The target is a bacterial lactoylglutathione lyase: MAQYMHLGVPVKTPQPNEVYSPEMKLFLTDPKDHPYQYECLRFEPDSQMPEDLKNYPHVAYKVEDLEGELAKCEKIVLPATPVDEKTKIAFAWRDGVLFELMECKE

The starting binder is a nanobody: QVQLQESGGGLVQPGGSLRLSCAASGFTFSSYVMGWVRQAPGEGREWVSAISSIDGSTYYADSVKGRFTIARDNVKNTLYLLMDSLKSDDTAVYYCARYKLHKTLSGIGHFYWGQGTQVTVSS

Every structure and binding outcome here comes from prediction, and none from measurement. Numbering runs sequentially along each chain, not by an antibody scheme, and residues are the binder's unless labelled as the target's.

The site has two main parts. The strand and loop from target Val19 to Glu23 meet all three CDRs and framework Trp47. A second patch, around target Val83, Ile89 and Phe91, offers hydrophobic surface to CDR3 and is edged by the acidic target Asp84 and Glu85.

## Round 1

Arginine goes in place of Tyr32, and lysine in place of both Tyr99 and Leu101. Tyr32 in CDR1 hydrogen-bonds to target Glu85. In CDR3, Tyr99 rests on target Val19 and bonds to the backbone of target Tyr20, while Leu101 covers target Val83.

This variant is a weaker predicted binder than the start, which remains the running best. No reliable pose emerges, but lysine may be a poor substitute where nonpolar surfaces meet.

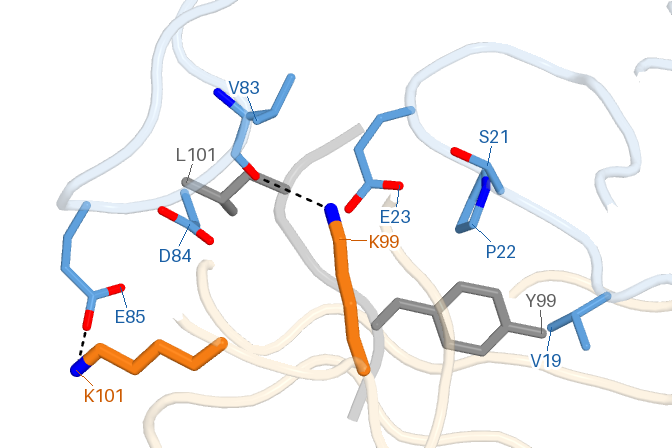
Lysine in place of Tyr99 and Leu101 near target Val19 and Val83, with old side chains gray, new ones orange and target residues blue. Here and below, any dashes link polar atoms that lie close in one sampled model; the text goes by what most predictions agree on, which may be fewer bonds.

## Round 2

The mutations are asparagine in place of Val33 and arginine in place of Lys100. Val33 in CDR1 lies against target Pro22 and Glu23, and Lys100 in CDR3 grazes target Asp84.

The mutant is expected to bind about as well as the running best, and is not kept. Its pose is uncertain, though the mutations roughly preserve size at 33 and charge at 100.

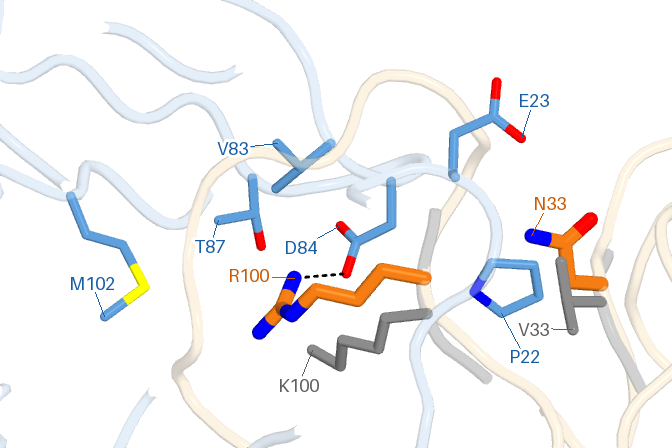
Asparagine in place of Val33 and arginine in place of Lys100, with target Pro22, Glu23 and Asp84.

## Round 3

Tryptophan goes in place of Tyr59, a CDR2 residue resting on target Tyr20 and Pro22. Leucine goes in place of Tyr99, which bonds to the target Tyr20 backbone.

When the pair is modelled, the complex is destabilized, and the running best stands. The new contacts are unresolved. Leucine lacks tyrosine's hydroxyl and tryptophan may be too bulky, so either could be responsible.

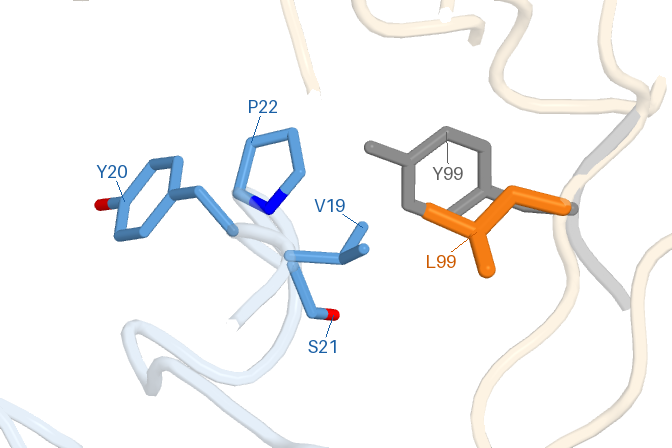
Leucine in place of Tyr99, overlaid on the earlier pose beside target Val19 to Pro22.

## Round 4

This round puts leucine in place of Ala50 and arginine in place of Tyr59. Both CDR2 residues sit against target Pro22, and Tyr59 also meets target Tyr20.

The mutations leave the predicted hold looser and are dropped. There is no dependable pose, but leucine could crowd the proline, and arginine gives up a ring that lay against it.

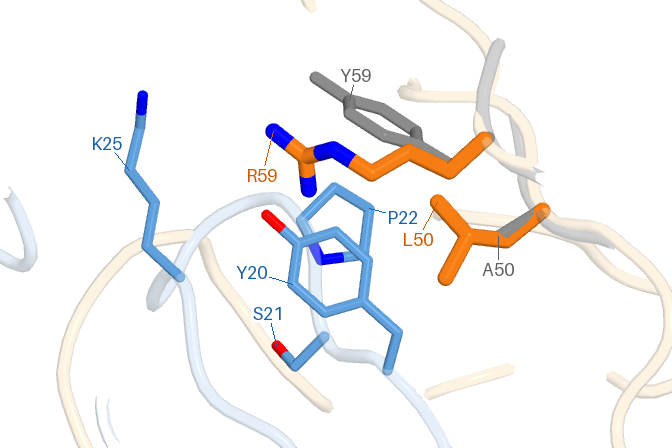
Leucine in place of Ala50 and arginine in place of Tyr59, overlaid on the earlier pose near target Tyr20 and Pro22.

## Round 5

Histidine goes in place of both Ser53 and Gly109, and phenylalanine in place of Thr104. Ser53 in CDR2 hydrogen-bonds to target Glu23. In CDR3, Thr104 touches target Ile89 and Gly109 brushes target Asp30.

The variant is predicted to be about as effective a binder as the running best, which stays. Without a trustworthy pose, three tolerated mutations cannot be told apart from gains and losses that cancel.

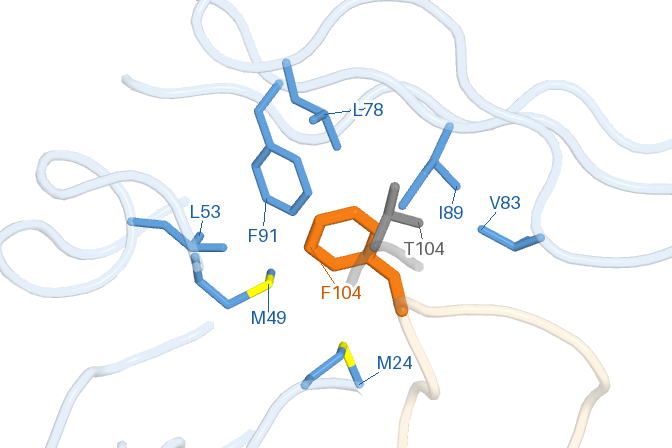
Phenylalanine in place of Thr104, with target Met24, Leu78, Val83 and Ile89.

## Round 6

The mutations are isoleucine in place of Tyr99 and serine in place of His102. Tyr99 engages target Val19 and Tyr20, whereas His102, also in CDR3, only skims target Glu23 and Met24.

The mutant is expected to bind less avidly than the running best and is set aside. Its placement is unclear, but isoleucine cannot supply a side-chain hydrogen bond to the target strand, a plausible cost.

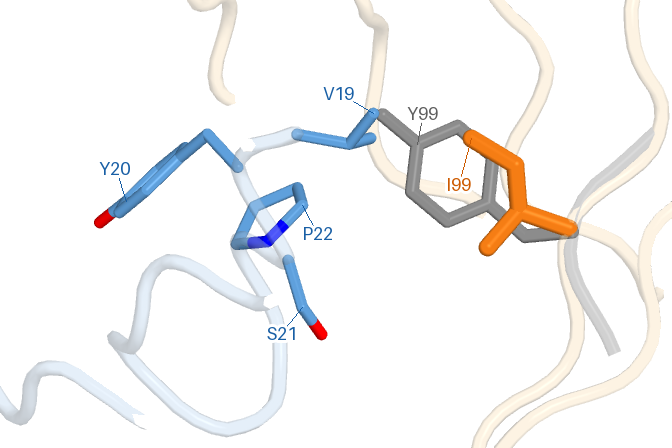
Isoleucine in place of Tyr99, overlaid on the earlier pose beside target Val19 to Pro22.

## Round 7

Aspartate goes in place of both Ser53, which bonds to target Glu23, and Leu105, a CDR3 residue lying against target Leu41 and Phe91.

The modelled complex is destabilized, and neither mutation is kept. No firm pose is available, but both look chemically unfavorable: one sets an acid beside an acid, and the other brings charge to a hydrophobic surface.

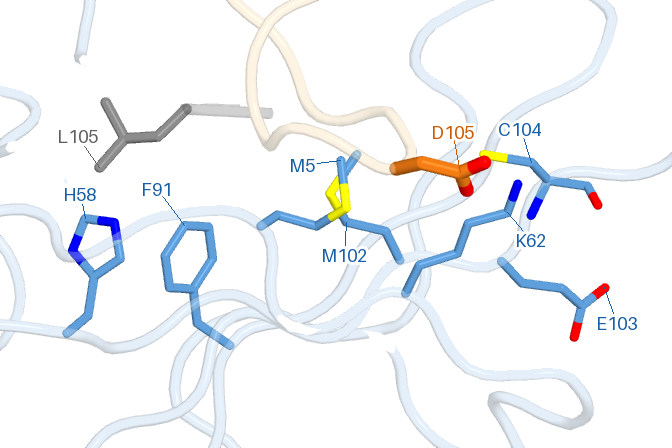
Aspartate in place of Leu105, overlaid on the earlier pose near target Phe91 and Met102.

## Round 8

CDR3 receives arginine in place of Ser106 and tyrosine in place of Phe111. Ser106 lightly touches target Glu100 and Met102, and Phe111 rests on target Val19.

The pair loosens the predicted hold, so the running best is unchanged. The geometry is unsettled. Arginine may lack room, or the added hydroxyl may sit poorly at a nonpolar contact.

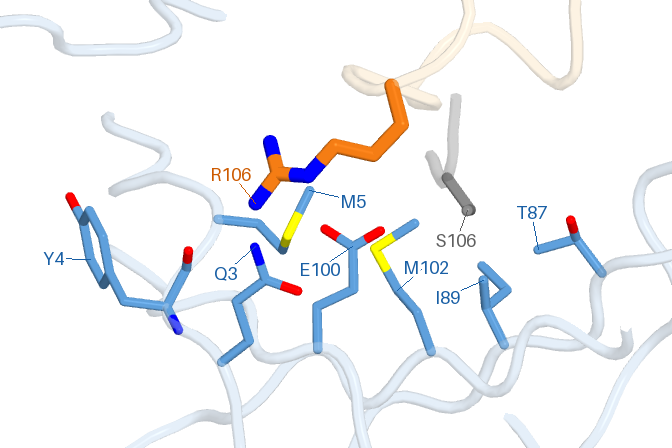
Arginine in place of Ser106, overlaid on the earlier pose near target Glu100 and Met102.

## Round 9

The only mutation is serine in place of His102, which makes glancing contact with target Glu23 and Met24.

This variant is a stronger predicted binder and becomes the running best. Ser102 hydrogen-bonds to target Glu23, and Ser53 gains a backbone hydrogen bond with the same residue. A small hydroxyl seems to suit the glutamate in this loop arrangement. The result also points to Ile99 as the liability in round 6.

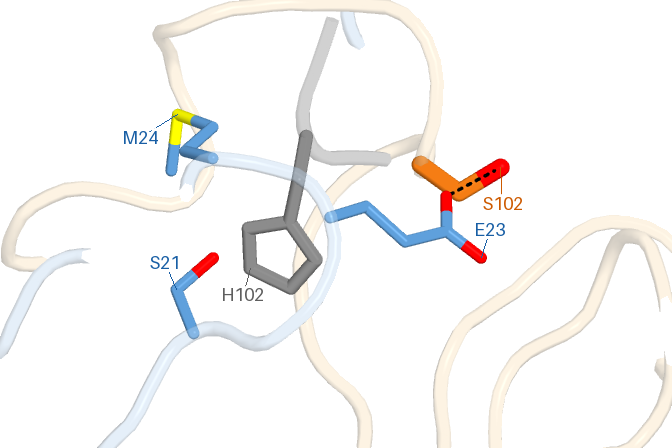
Serine in place of His102, with target Ser21, Glu23 and Met24.

## Round 10

Asparagine goes in place of Ser53, which has the backbone bond with target Glu23. Serine goes in place of Tyr99, which now lies along target Tyr20 and Ser21 while bonding to the former's backbone.

The mutant is expected to bind far less avidly than the running best and is discarded. No credible pose results. Serine keeps a hydroxyl at 99 but probably cannot reach the strand, and Asn53 may add to the loss.

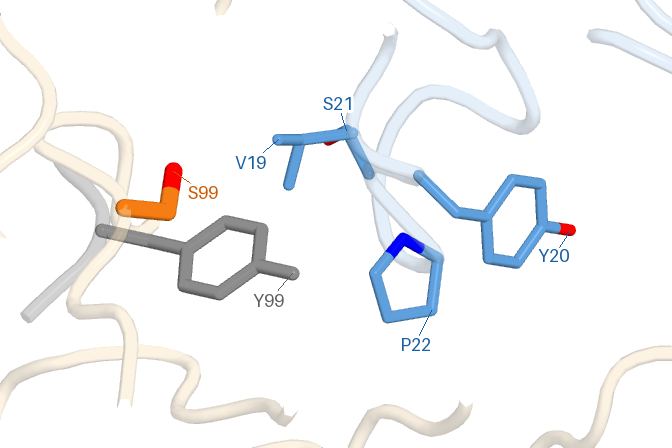
Serine in place of Tyr99, with target Val19 to Pro22.

## Round 11

The mutations are valine in place of Leu101 and arginine in place of Gly109. Leu101 contacts target Val83 and Asp84 and pairs backbone to backbone with the former. Gly109 hardly reaches target Asp30.

When these are modelled, the complex is destabilized, and both are dropped. Arg109 forms a salt bridge with target Glu39, bonds to target His6 and touches target Pro31. Val101, however, loses the backbone pairing and only grazes the target. Ser53 also loses its backbone bond, and Tyr99 its contact with target Ser21. The losses apparently outweigh the gains.

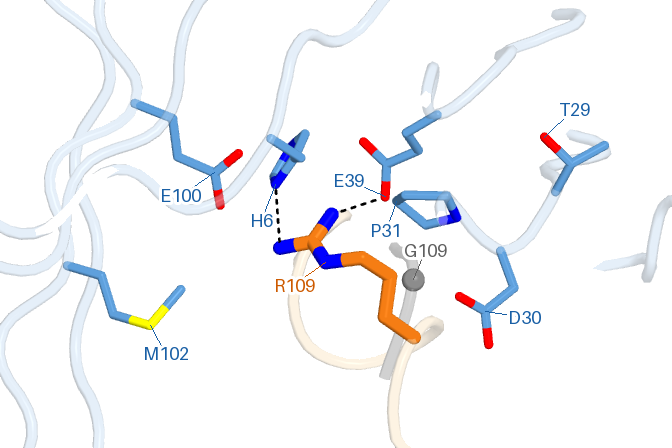
Arginine in place of Gly109, with target His6, Pro31 and Glu39.

## Round 12

Histidine goes in place of Ser52, a CDR2 residue hydrogen-bonded to target Glu23, and tyrosine in place of Gly109, at the fringe of target Asp30.

The predicted hold becomes much looser, and the running best stands. Contacts cannot be assigned with confidence. Each mutation puts a ring where a very small residue sat, so crowding is plausible.

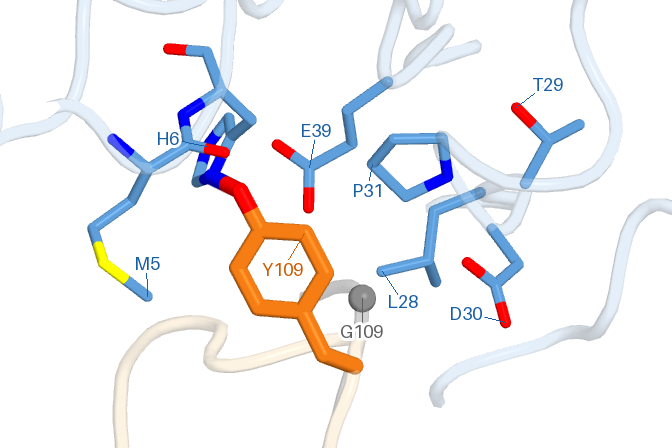
Tyrosine in place of Gly109, with target His6, Leu28 and Asp30.

## Round 13

This round puts serine in place of Val33 and histidine in place of Tyr59. Val33 lies against target Pro22 and Glu23, and Tyr59 against target Tyr20 and Pro22.

The variant is computed to be a stronger binder, and both mutations carry forward. Ser33 hydrogen-bonds to target Glu23, while His59 preserves the ring contacts. Elsewhere, salt bridges form from framework Arg45 to target Asp30 and from Arg98 to target Glu85. A polar partner for the glutamate is a likely benefit, although neither mutation is tested alone.

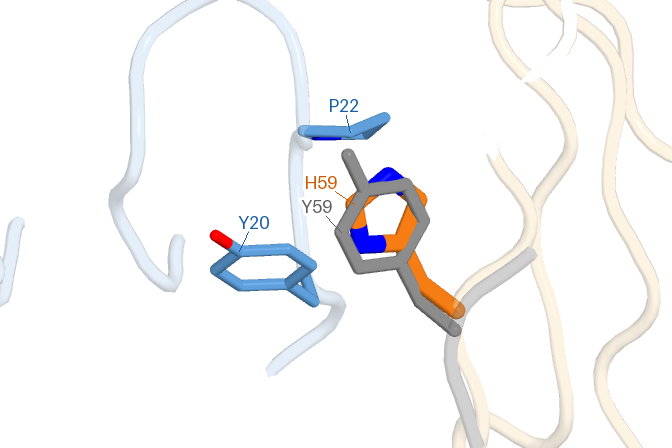
Histidine in place of Tyr59, with target Tyr20 and Pro22.

## Round 14

Glycine goes in place of Ser53, tyrosine in place of His59, and histidine in place of Gly107. Ser53 now only brushes target Glu23, His59 rests on target Tyr20 and Pro22, and Gly107 in CDR3 has no consistent partner.

The mutant is expected to bind less avidly than the running best and is not kept. Tyr59 meets the same residues, and His107 touches target Ile89 and bonds to target Glu100. Yet Arg45 loses salt bridges to target Asp30 and Asp33, and Thr104 leaves target Val83, which may cost more than the new contacts return.

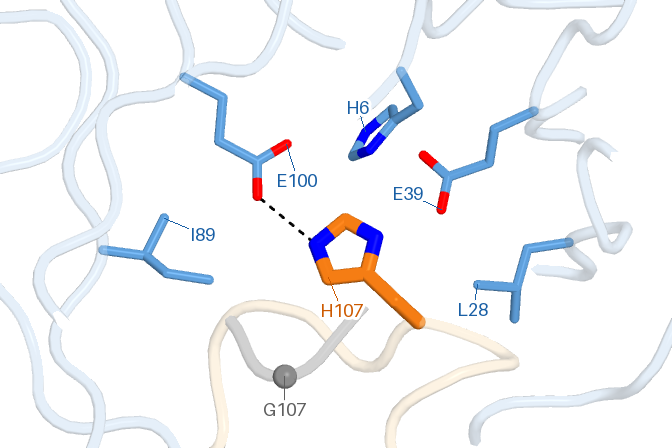
Histidine in place of Gly107 near target Ile89 and Glu100, with the old binder overlaid on the new pose.

## Round 15

The mutations are aspartate in place of Ser52, tyrosine in place of His59, and serine in place of Tyr99. Ser52 bonds to target Glu23, and His59 meets target Tyr20 and Pro22. Tyr99 spans target Tyr20 to Pro22 and bonds to that backbone.

The modelled complex is greatly destabilized, so the running best stays. No pose is reliable. Repulsion between Asp52 and target Glu23 could compound the removal of the Tyr99 ring.

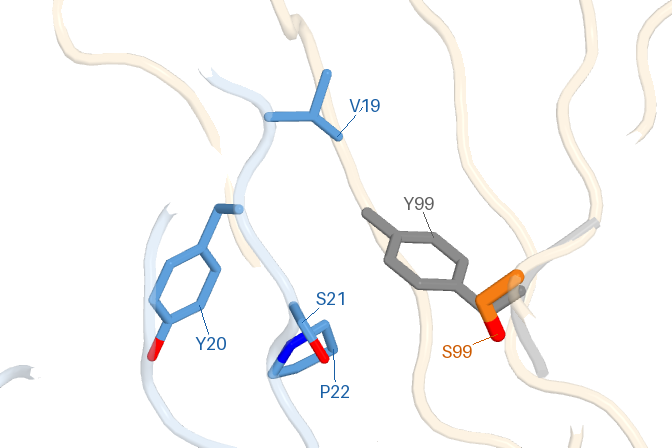
Serine in place of Tyr99, overlaid on the earlier pose beside target Val19 to Pro22.

## Round 16

Valine alone goes in place of Leu101, which lies against target Val83 and Asp84 and shares a backbone hydrogen bond with the former.

The mutation leaves the predicted hold looser and is dropped. Val101 retains those contacts, while Thr104 loses target Val83 and Trp47 gains target Phe27. The contacts do not clearly explain the result, though a shorter, beta-branched side chain may support the loop less well.

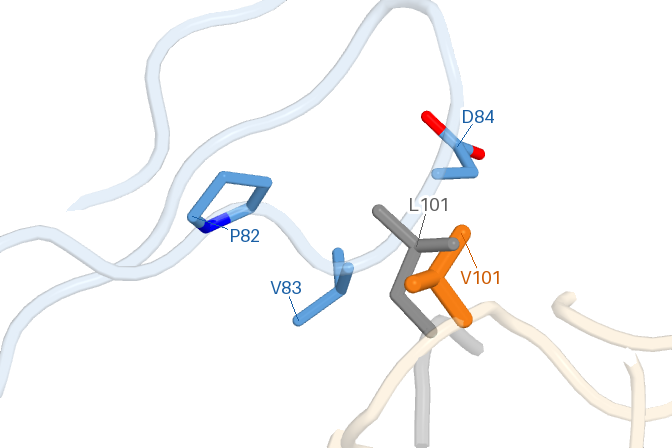
Valine in place of Leu101, with target Pro82, Val83 and Asp84.

## Round 17

The single mutation is phenylalanine in place of Thr104, which rests on target Val83.

This variant is a weaker predicted binder than the running best and is not retained. The pose shifts, and the ring only skims target Met24, Leu28, Glu39 and Val83. Ser102 picks up target Val83, but Arg45 loses target Asp33, Ser52 its bond to target Glu23, and His59 its contact with target Pro22. This version of the loop seems unable to seat the ring.

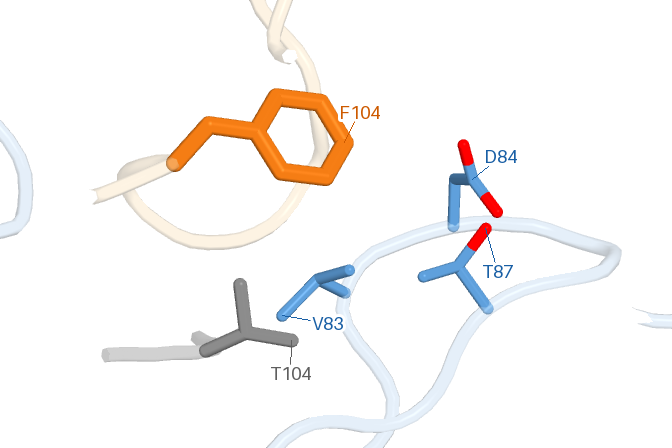
Phenylalanine in place of Thr104 near target Val83, Asp84 and Thr87, with the old binder overlaid on the new pose.

## Round 18

Tyrosine goes in place of Arg98, the CDR3 salt-bridge partner of target Glu85. Asparagine goes in place of Leu101, which holds target Val83 and Asp84.

The mutant is expected to bind less avidly, and the running best stands. Tyr98 finds no lasting contact, Asn101 loses the backbone bond and scarcely meets target Val83, and Arg45 parts from target Asp30. Lost charge pairing and lost hydrophobic contact could both contribute.

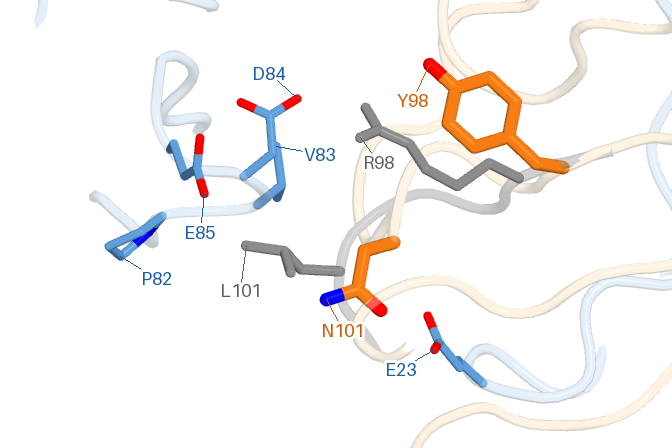
Tyrosine in place of Arg98 and asparagine in place of Leu101, with target Val83, Asp84 and Glu85.

## Round 19

CDR3 takes histidine in place of Ser102, glycine in place of Lys103, and phenylalanine in place of Thr104. Ser102 lies against target Glu23, Lys103 has no stable contact, and Thr104 touches target Val83.

When the three are modelled, the complex is greatly stabilized, and this becomes the running best. His102 meets target Thr81, Gly103 makes backbone hydrogen bonds with target Ser21 and Glu23, and Phe104 settles among target Met24, Leu78, Val83 and Ile89. In exchange, Arg45 loses target Asp33, Ser52 its bond to target Glu23, and Leu105 its contact with target Met49.

Phe104 alone is unfavorable in round 17, and serine outranks His102 in round 9, so context evidently matters. Glycine's flexibility may let the loop bury the ring, but no variant isolates that contribution.

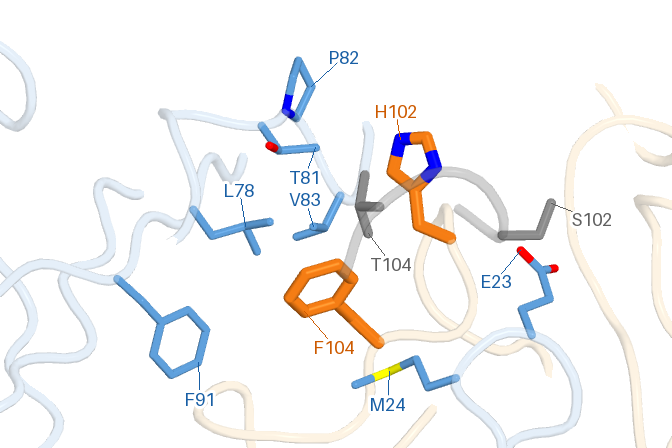
Phenylalanine in place of Thr104 and histidine in place of Ser102 near target Met24, Leu78, Thr81 and Val83, with the old binder overlaid on the new pose.

## The best design

The round 19 design is the best overall, with far stronger predicted binding than the start: QVQLQESGGGLVQPGGSLRLSCAASGFTFSSYSMGWVRQAPGEGREWVSAISSIDGSTHYADSVKGRFTIARDNVKNTLYLLMDSLKSDDTAVYYCARYKLHGFLSGIGHFYWGQGTQVTVSS

It carries Ser33, His59, Gly103 and Phe104, with position 102 back at its original histidine. Its interface is predicted with confidence.

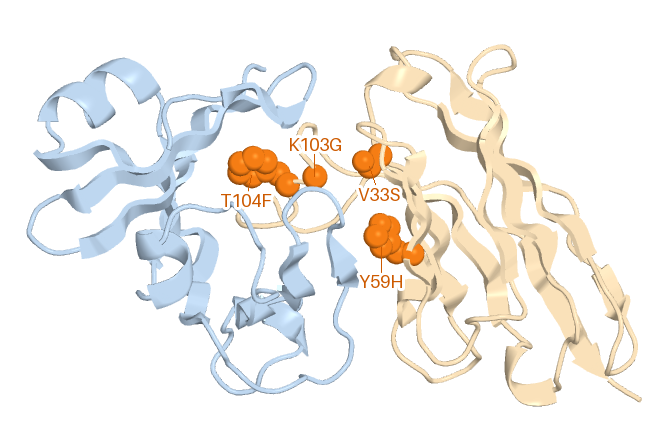
The final complex, with the target pale blue, the binder pale orange and side chains that differ from the start as orange spheres.

## What this target wants

Along target Val19 to Pro22, the predictions favor rings. Tyr99 combines packing with a hydrogen bond to the target backbone, and every variant replacing it ranks lower, though always alongside other mutations. Trp47, Phe111 and histidine or tyrosine at 59 cover the same stretch, next to a small Ala50. Around target Glu23, small polar residues are favored, with serines at 33, 52 and 53.

At the patch around target Val83, the predictions favor leucine at 101, with Arg98 and Lys100 pairing with target Glu85 and Asp84. Phenylalanine at 104 fills the hydrophobic patch when His102 and Gly103 accompany it, and Leu105 and Ile108 add nonpolar contact.

The predictions argue against shortening Leu101 or adding Phe104 to a loop that cannot seat it. Less directly, they disfavor acids near target Glu23, charge at 99, 101 or 105, and bulk at 50 or 52. Extra contacts from 107 or 109 bring no predicted net gain in variants that lose established ones.